# A nanobody against a Lactobacillus DUF4440 protein

The chemical problem at this site is a mixed surface: leucines and a tryptophan lie among charged side chains and backbone groups, on strands and loops beside the end of the chain. A binder has to cover the greasy parts without leaving polar groups buried and unpaired. The target is a DUF4440 domain-containing protein from Lactobacillus, possibly just one domain of it, and the binder is a 113-residue nanobody. All structures and binding outcomes here come from prediction rather than experiment.

Target: MNNITQTAEDLIRETFAKENDGMINQDLDLLKEVIAPDAILTHITGAEQSRDEWLRQIKIGRMRYKKSILQKVAITILDENHAHAIVQNLVTARIYGFTNDWLLQSDNQLEKRNGNWVITGSKASLA

Starting nanobody: DVQLQASGGGSVQAGGSLRLSCVASQNLVSNDQMGWYRQVPGSQRERVALIYQDIIKYAGSVEGRFTISRDNAKNSIYLQMNNLKPEDSAVYYCRAVLGGPYWGQGTQVTVSS

Computed backbone of the complex, before any changes:
């Protein structure tokens, strides 16, 4: 018998794997697949950025992700179409001229749309 | 490979003070996300304090009592712990991130009533 909660968690983990792949490879189409067009991304400074502005910064090279290694994922299924995820990644990146490693935590909101789990909001902090 | 050596733990009465030190084997303290974490047996490690450039953050339970600082010339970070309480008793760990993460061995802090 299939466990519906395990299936949703598997799909949500795939969403974050695709996000990491898209960031590392500068694959804007993959990022658009897994992040909703109306998503707001809040950076460690508290600055809010739309999905499309974040994608533009990646495209022009001001946000260049070299590595993003998943360290921890804690998923909470809220209902059939809504979830939260706490994700920690070890990130190597050049962000606005500064290159470093960070251990980042993100608090993510997700929705299931057309059978796929997409990120609808993300708030980053230093872990 | 980075090695971190934590020291300065011990036993004190409530209201007392301790200063923890963490020395890094490589010159990375000025540019790294570093911090102090603590763990009581059976619990997960919790962040106590972190420092990264001009960003400093504390756990709410220690804010106003603990101060994290760094000395780049000595490749070290410190945790000044004032007005210690029994609930501060734990093993304290320092952590560096660059190239890692890397953890120090713990130093025990025991606060008696």
């Amino acid at each position: 018998m299939n466990n519906i909660t395990q299936t949703a968690e598997d799909l949500i983990r795939e969403t974050f794997a695709k996000e990491n792949d898209g960031m590392i490879n500068q694959d804007l189409d993959l990022l658009k697949e897994v992040i909703a067009p109306d998503a707001i991304l809040t950076h460690i400074t508290g600055a809010e950025q739309s999905r499309d502005e974040w994608l533009r910064q990646i495209k022009i090279g001001r946000m260049r992700y070299k590595k993003s290694i998943l360290q921890k994922v804690a998923i909470t299924i809220l209902d059939e179409n809504h979830a939260h995820a706490i994700v920690q990644n070890l990130v190597t990146a050049r962000i606005y001229g500064f290159t470093n490693d960070w251990l980042l935590q993100s608090d993510n909101q997700l929705e299931k749309r057309n059978g796929n789990w997409v990120i609808t909001g993300s708030k980053a902090s230093l872990a | 490979d980075v090695q971190l050596q934590a020291s300065g733990g011990g036993s004190v009465q409530a209201g007392g003070s301790l200063r923890l030190s963490c020395v890094a084997s490589q010159n990375l303290v000025s540019n790294d996300q570093m911090g102090w974490y603590r763990q009581v047996p059976g619990s997960q490690r919790e962040r106590v304090a972190l420092i990264y450039q001009d960003i400093i953050k504390y756990a709410g339970s220690v804010e106003g009592r603990f101060t994290i600082s760094r000395d780049n010339a000595k490749n070290s970070i410190y945790l000044q712990m004032n007005n210690l309480k029994p609930e501060d008793s734990a093993v304290y760990y320092c952590r560096a991130v660059l190239g890692g993460p890397y953890w120090g061995q713990g130093t025990q802090v025991t606060v008696s009533s």

Numbering runs sequentially along each chain, not by an antibody scheme. Each round edits the reference, meaning the best nanobody so far. Residues belong to the nanobody unless marked as the target's.

## CDR3 against the target's strands

Round 1. Bearing Gly99→Ile, the nanobody is predicted to bind far less strongly. The backbone of Gly99 hydrogen-bonds to target Asp101, whereas the variant cannot be placed reliably at all. A branched side chain may lack room here, or forbid a turn that glycine allows. Gly99 stays.

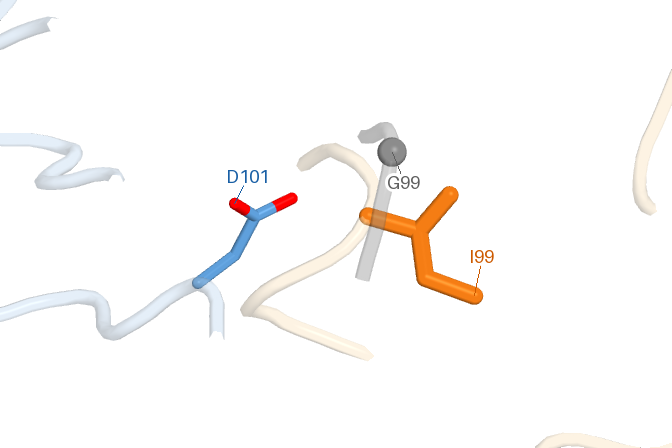
Gly99→Ile, laid onto the earlier pose near target Asp101, with the old side chain gray, the new one orange and target residues blue. In every panel, a dashed line is a polar contact in that particular model; the text goes by what most predictions agree on, which may be fewer bonds.

Round 2. If Pro101→Ile is made, binding is likely to be better. Proline only grazes target Leu90, while isoleucine lies against target Leu90 and Leu103. The Gly99 backbone gains a hydrogen bond to target Lys67, and Leu98 eases away from target Asp101. The benefit could come from hydrophobic contact or from freeing the loop of proline's constraint. This becomes the reference.

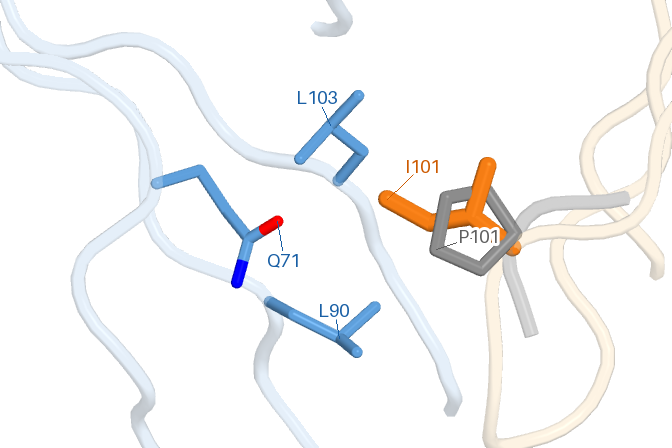
Pro101→Ile beside target Gln71, Leu90 and Leu103.

Round 3. Our calculations indicate that Val29→Thr/Tyr52→Ala/Lys57→Leu/Ile101→Asp disfavors the complex. In CDR2, Tyr52 contacts target Ile44, Trp102 and Leu126 and hydrogen-bonds to target Asn100 and Trp102; alanine keeps almost none of this. Aspartate at 101 makes only faint contact with the target's leucines, and positions 29 and 57 remain uninvolved. Asn31 and Gln53 reach target Phe98, but Gln33 loses its bond to target Ala127. Lost hydrophobic cover is a plausible cause, though no single edit can be blamed, and none is kept.

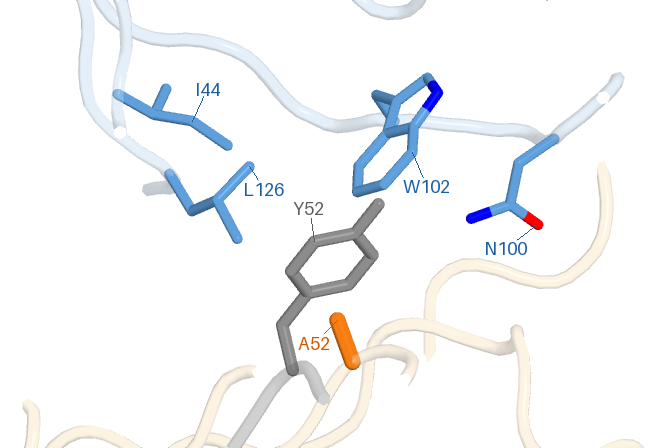
Tyr52→Ala with target Ile44, Asn100, Trp102 and Leu126.

Round 4. Arg95→Val makes the modelled binding much worse. Arg95, at the base of CDR3, hydrogen-bonds to the backbone of target Ala127, and with valine no credible complex emerges. Ala127 ends the chain as modelled, so its terminal carboxylate would be a natural partner for a long, positive side chain. The arginine stays.

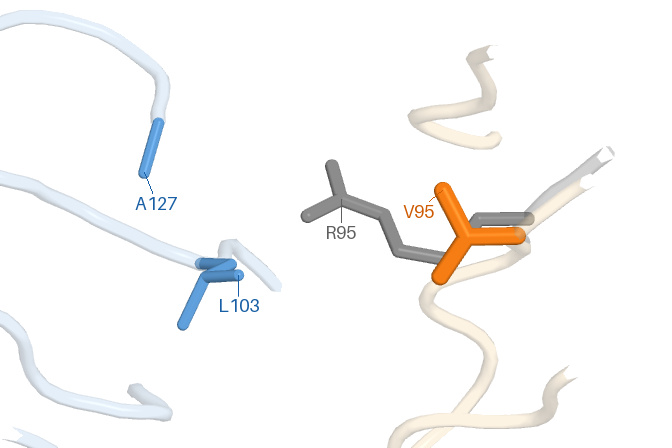
Arg95→Val near target Leu103 and Ala127.

Round 5. There is reason to expect that Ile101→Leu leaves binding about the same. Both isomers rest against target Leu90 and Leu103, so this patch seems indifferent to where the side chain branches. The reference keeps isoleucine.

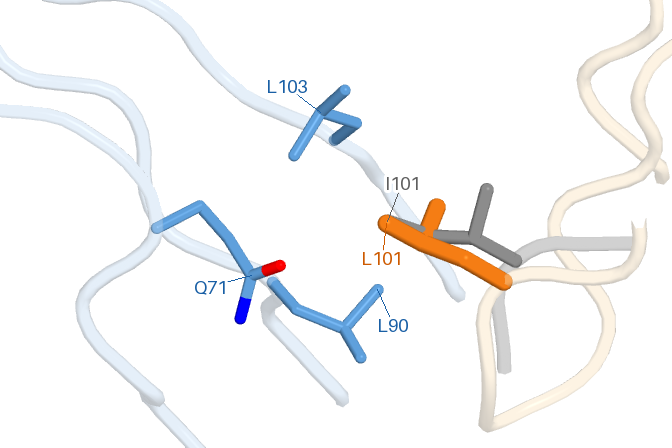
Ile101→Leu beside target Gln71, Leu90 and Leu103.

Round 6. With Arg95→Glu, the nanobody is predicted to bind far more weakly. Again the bond to target Ala127 gives way to an unreliable pose. Glutamate is polar and longer than valine, but it cannot donate that hydrogen bond and would probably be repelled by the chain end. The edit is dropped.

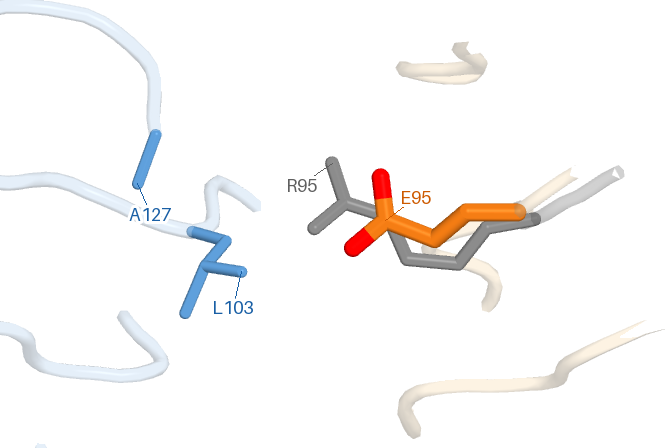
Arg95→Glu near target Leu103 and Ala127.

## The loops around target Asp101 and Leu126

Round 7. If Asp32→Asn/Lys57→Glu is made, binding is expected to improve. Neither original residue holds a lasting contact. Now Asn32, in CDR1, brushes target Asp101, and Glu57, in CDR2, brushes target Leu126. Such light contacts explain little, although removing a negative charge near the target's aspartate may help. The two edits enter the reference together.

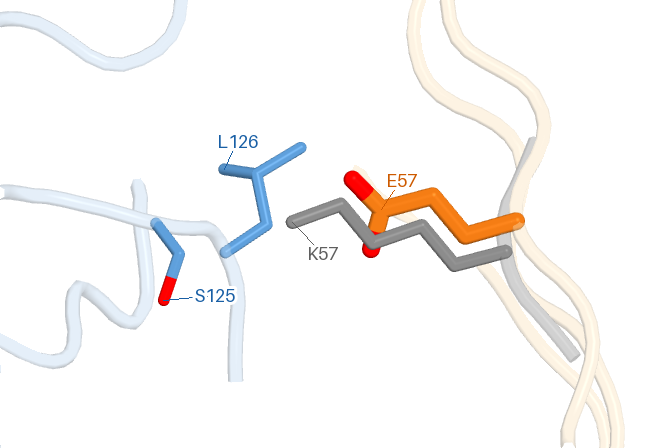
Lys57→Glu beside target Ser125 and Leu126.

Round 8. The calculations indicate that Ile55→Val/Leu98→Lys works against complex formation. Valine meets target Leu126 as isoleucine does, and lysine is as marginal a neighbor of target Asp101 as leucine. The contacts do not explain the loss, and the reference is unchanged.

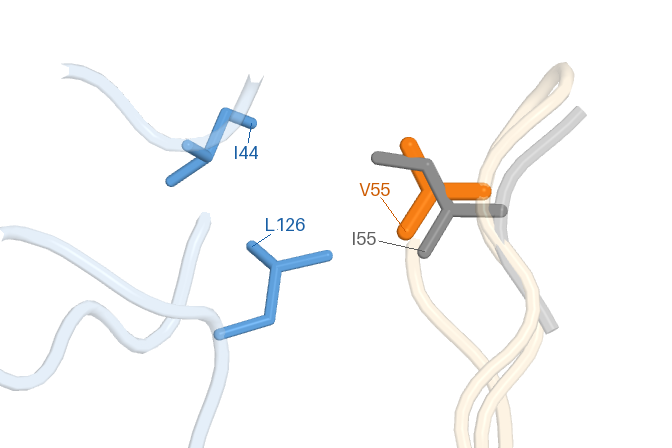
Ile55→Val with target Ile44 and Leu126.

Round 9. Arg95→Lys/Gly99→Asp makes predicted binding worse. Lysine preserves the hydrogen bond to target Ala127, and Val97 picks up target Leu103. The backbone at 99 keeps its bond to target Lys67 but loses the one to target Asp101, perhaps because two carboxylates now lie close together. The cost cannot be divided between the edits, and both are discarded.

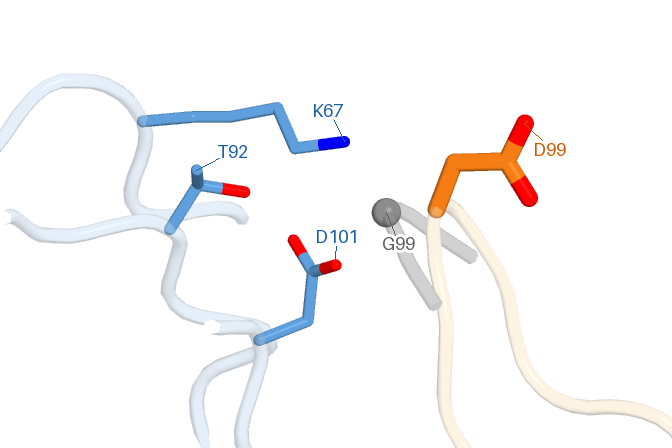
Gly99→Asp with target Lys67, Thr92 and Asp101.

Round 10. We can expect Val29→Ser/Tyr52→Leu/Ile55→Val/Leu98→Lys to strengthen binding. Leu52 gives up the tyrosine's hydrogen bonds and its contact with target Ile44, yet still covers target Trp102 and Leu126. Val55 moves from target Leu126 to target Ile44 and Thr45. Position 29 stays off the target and position 98 remains peripheral.

CDR1 also closes in: Asn31 lies against target Asn100 and pairs backbone to backbone with target Asp101, to which Asn32 now hydrogen-bonds. The edits at 55 and 98 are the pair that lost in round 8, so context matters. A smaller residue at 52 may let the loops settle closer, but that edit is never tested alone. All four are carried forward.

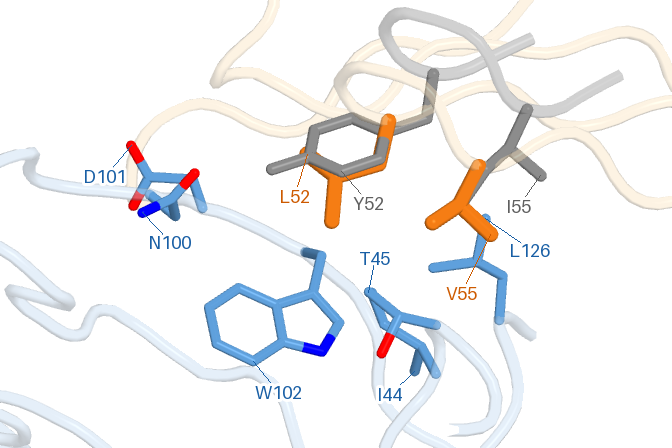
Tyr52→Leu and Ile55→Val with target Ile44, Thr45, Asn100, Asp101, Trp102 and Leu126.

Round 11. Carrying Val97→Trp, the nanobody is predicted to bind much less strongly. This CDR3 valine sits against target Asp101 and Trp102. Tryptophan keeps both, reaches target Leu90 and hydrogen-bonds to the backbone of target Trp102, while Ile101 loses target Leu103. Despite the added contacts, the indole probably crowds the interface. Val97 stays.

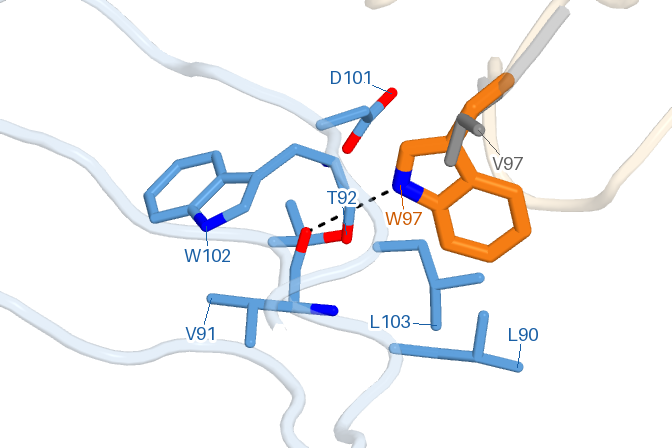
Val97→Trp among target Leu90, Asp101, Trp102 and Leu103.

Round 12. If Asn31→Phe/Ile51→Leu/Leu52→His/Gly100→Asn is made, binding is likely to be far poorer. No dependable pose remains. In the reference, Asn31 engages target Asn100 and Asp101, and Leu52 covers target Trp102 and Leu126; Ile51 and Gly100 only skim target Leu126 and Leu90, respectively. Bulk at 31, polarity at 52 or lost flexibility at 100 could each contribute. None of the edits is kept.

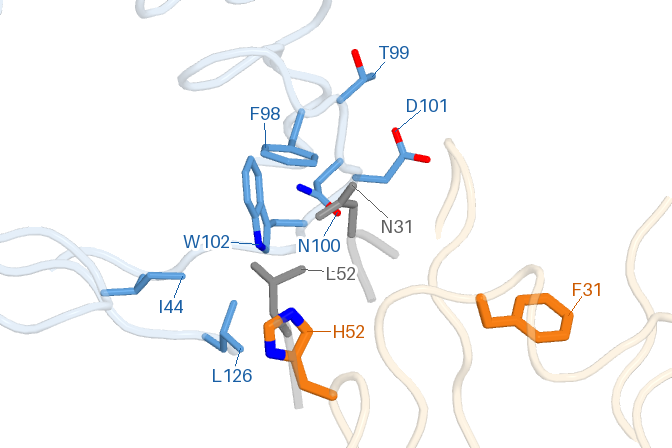
Leu52→His and Asn31→Phe near target Phe98, Asn100, Asp101, Trp102 and Leu126.

## The target's chain end and the surrounding rim

Round 13. Our calculations indicate that Leu50→Val favors the complex. Leucine, at the start of CDR2, touches target Leu126 and Ala127. Valine touches only the former, and framework Tyr37 now rests against target Ala127. The shorter side chain seems to let the target's tail seat more snugly. This is the new reference.

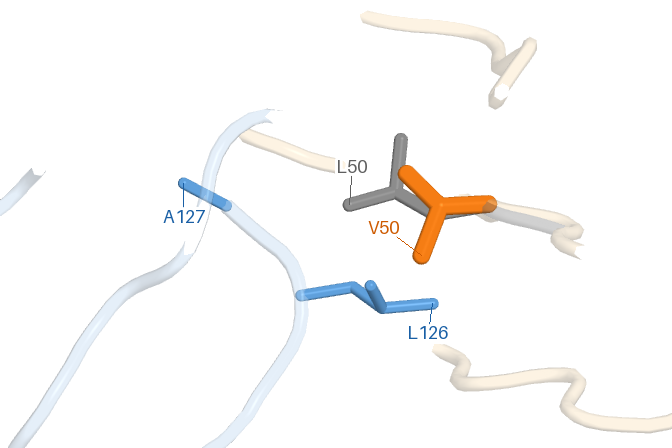
Leu50→Val beside target Leu126 and Ala127.

Round 14. Ser29→Thr/Glu57→Leu/Lys98→Ile/Ile101→Leu makes computed binding much worse. By now Glu57 lies along target Ser125 and Leu126 and hydrogen-bonds to the latter's backbone; leucine keeps only a nonpolar contact with target Leu126. Leu101 holds target Leu103 but loses target Leu90, while positions 29 and 98 change little. Since Ile101→Leu was neutral earlier, the lost glutamate bond is a reasonable suspect, though unproven. The set is rejected.

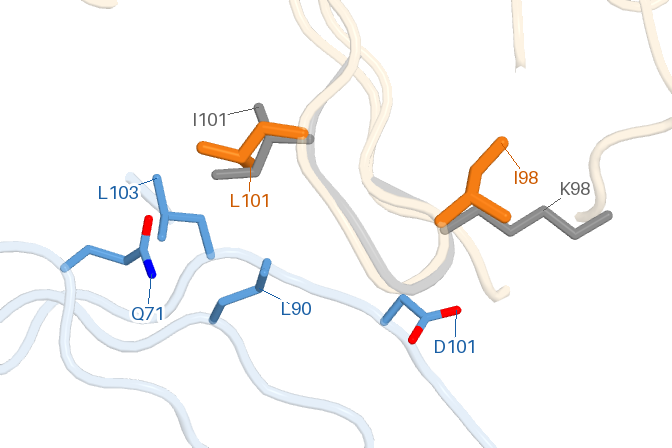
Ile101→Leu and Lys98→Ile with target Gln71, Leu90, Asp101 and Leu103.

Round 15. There is reason to expect that Ile101→Ser neither strengthens nor weakens binding appreciably. Serine scarcely reaches target Leu90 and Leu103, but Val97 takes up contact with the latter, which may compensate. Arg95 also loses its bond to target Ala127 without evident cost. Hydrophobic bulk at 101 thus looks dispensable in this background, and round 2 may owe something to simply removing proline. The reference keeps Ile101.

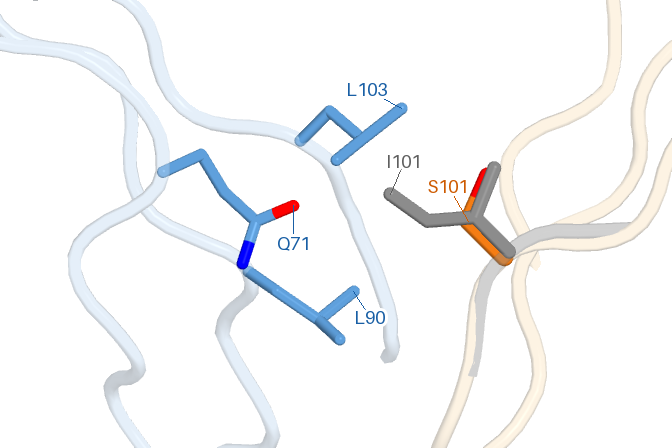
Ile101→Ser beside target Gln71, Leu90 and Leu103.

Round 16. Bearing Val55→Ile, the nanobody is predicted to bind with much the same strength. Valine here touches target Ile44, and isoleucine extends to target Thr45 as well. This edge apparently accommodates either, and Val55 stays.

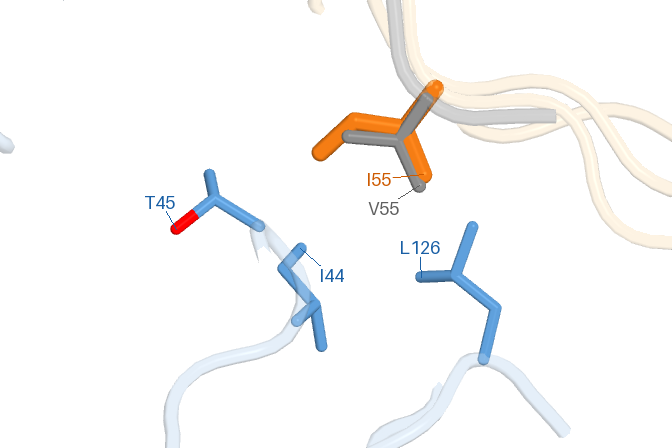
Val55→Ile with target Ile44, Thr45 and Leu126.

Round 17. If Val50→Ile is made, binding is likely to be poorer. Isoleucine still meets target Leu126, but Glu57 loses its hold on target Ser125 and Leu126, hydrogen bond included. Both leucine and isoleucine now trail valine, which suggests that one extra carbon is enough to displace the target's tail. Val50 is retained.

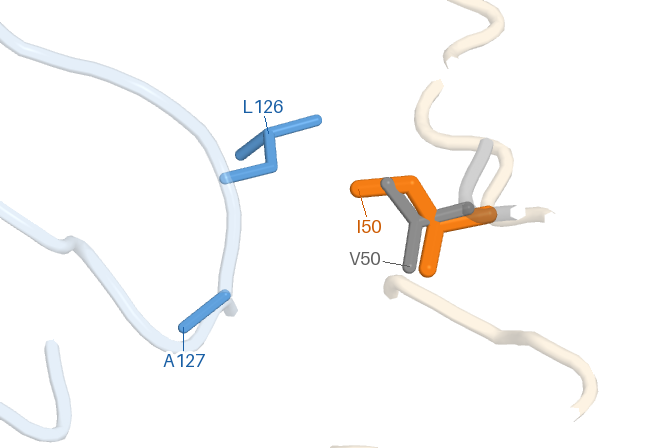
Val50→Ile beside target Leu126 and Ala127.

Round 18. The calculations find Gln53→Lys roughly neutral toward complex formation. Either side chain hydrogen-bonds from CDR2 to target Asn100, so a flexible donor seems sufficient, charged or not. The reference keeps glutamine.

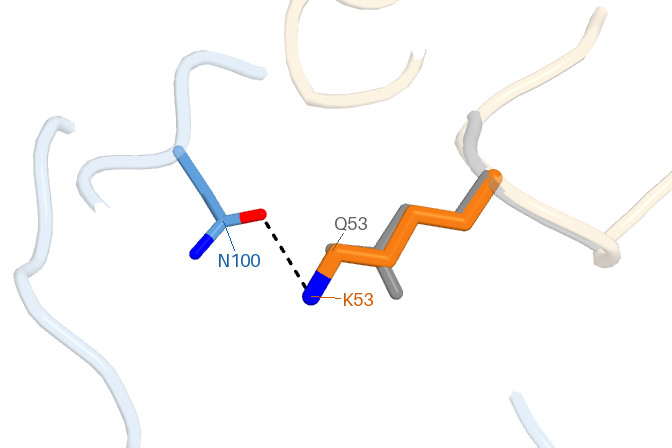
Gln53→Lys beside target Asn100.

Round 19. Arg95→Gly makes predicted binding far worse. Arginine lies against target Leu103 and bonds to target Ala127; glycine has no lasting contact, and a new touch between framework Arg47 and target Ala127 does not make up for it. Given round 15, the arginine probably contributes charge and bulk beyond that one hydrogen bond. It stays.

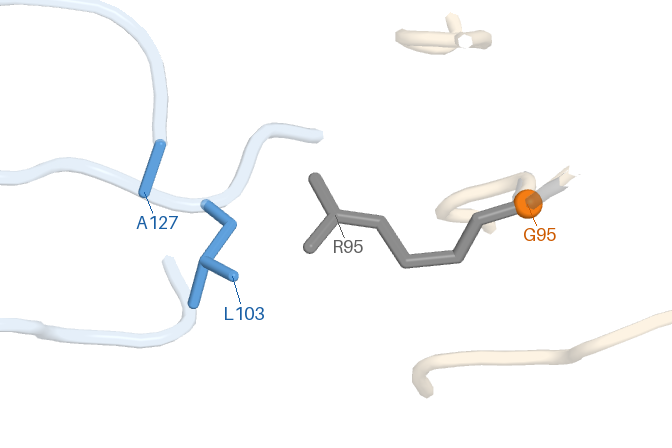
Arg95→Gly near target Leu103 and Ala127.

## The assembled interface

The best design overall is the reference from round 13, carrying Val29→Ser/Asp32→Asn/Leu50→Val/Tyr52→Leu/Ile55→Val/Lys57→Glu/Leu98→Lys/Pro101→Ile. It is predicted to bind far better than the starting nanobody, with a confidently modelled interface.

Final nanobody: DVQLQASGGGSVQAGGSLRLSCVASQNLSSNNQMGWYRQVPGSQRERVAVILQDVIEYAGSVEGRFTISRDNAKNSIYLQMNNLKPEDSAVYYCRAVKGGIYWGQGTQVTVSS

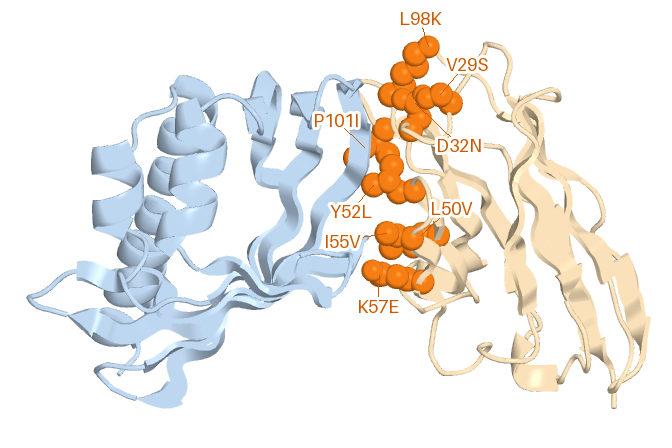
The whole final complex, with the target pale blue, the nanobody pale orange and side chains that differ from the start as orange spheres.

The predictions favor a polar grip on the backbone of target Leu126 and Ala127. Arg95 is the best-supported part of it, joined by Glu57 and the unedited Gln33, Tyr37 and Arg47. This grip could differ if the natural protein continues past the modelled end. Around target Leu126 and Trp102, the models favor modest aliphatic side chains: valine at 50 and 97 and, in the combination tested, leucine at 52.

Along target Asn100 and Asp101, they favor hydrogen bonds from Asn31, Asn32, Gln33, the Gly99 backbone and a donor at 53. The rim is more forgiving, accepting valine or isoleucine at 55 and isoleucine, leucine or serine at 101. What the predictions advise avoiding is a short or acidic residue at 95, a side chain at 99, proline at 101, and extra bulk at 50 or 97, even when that bulk adds contacts.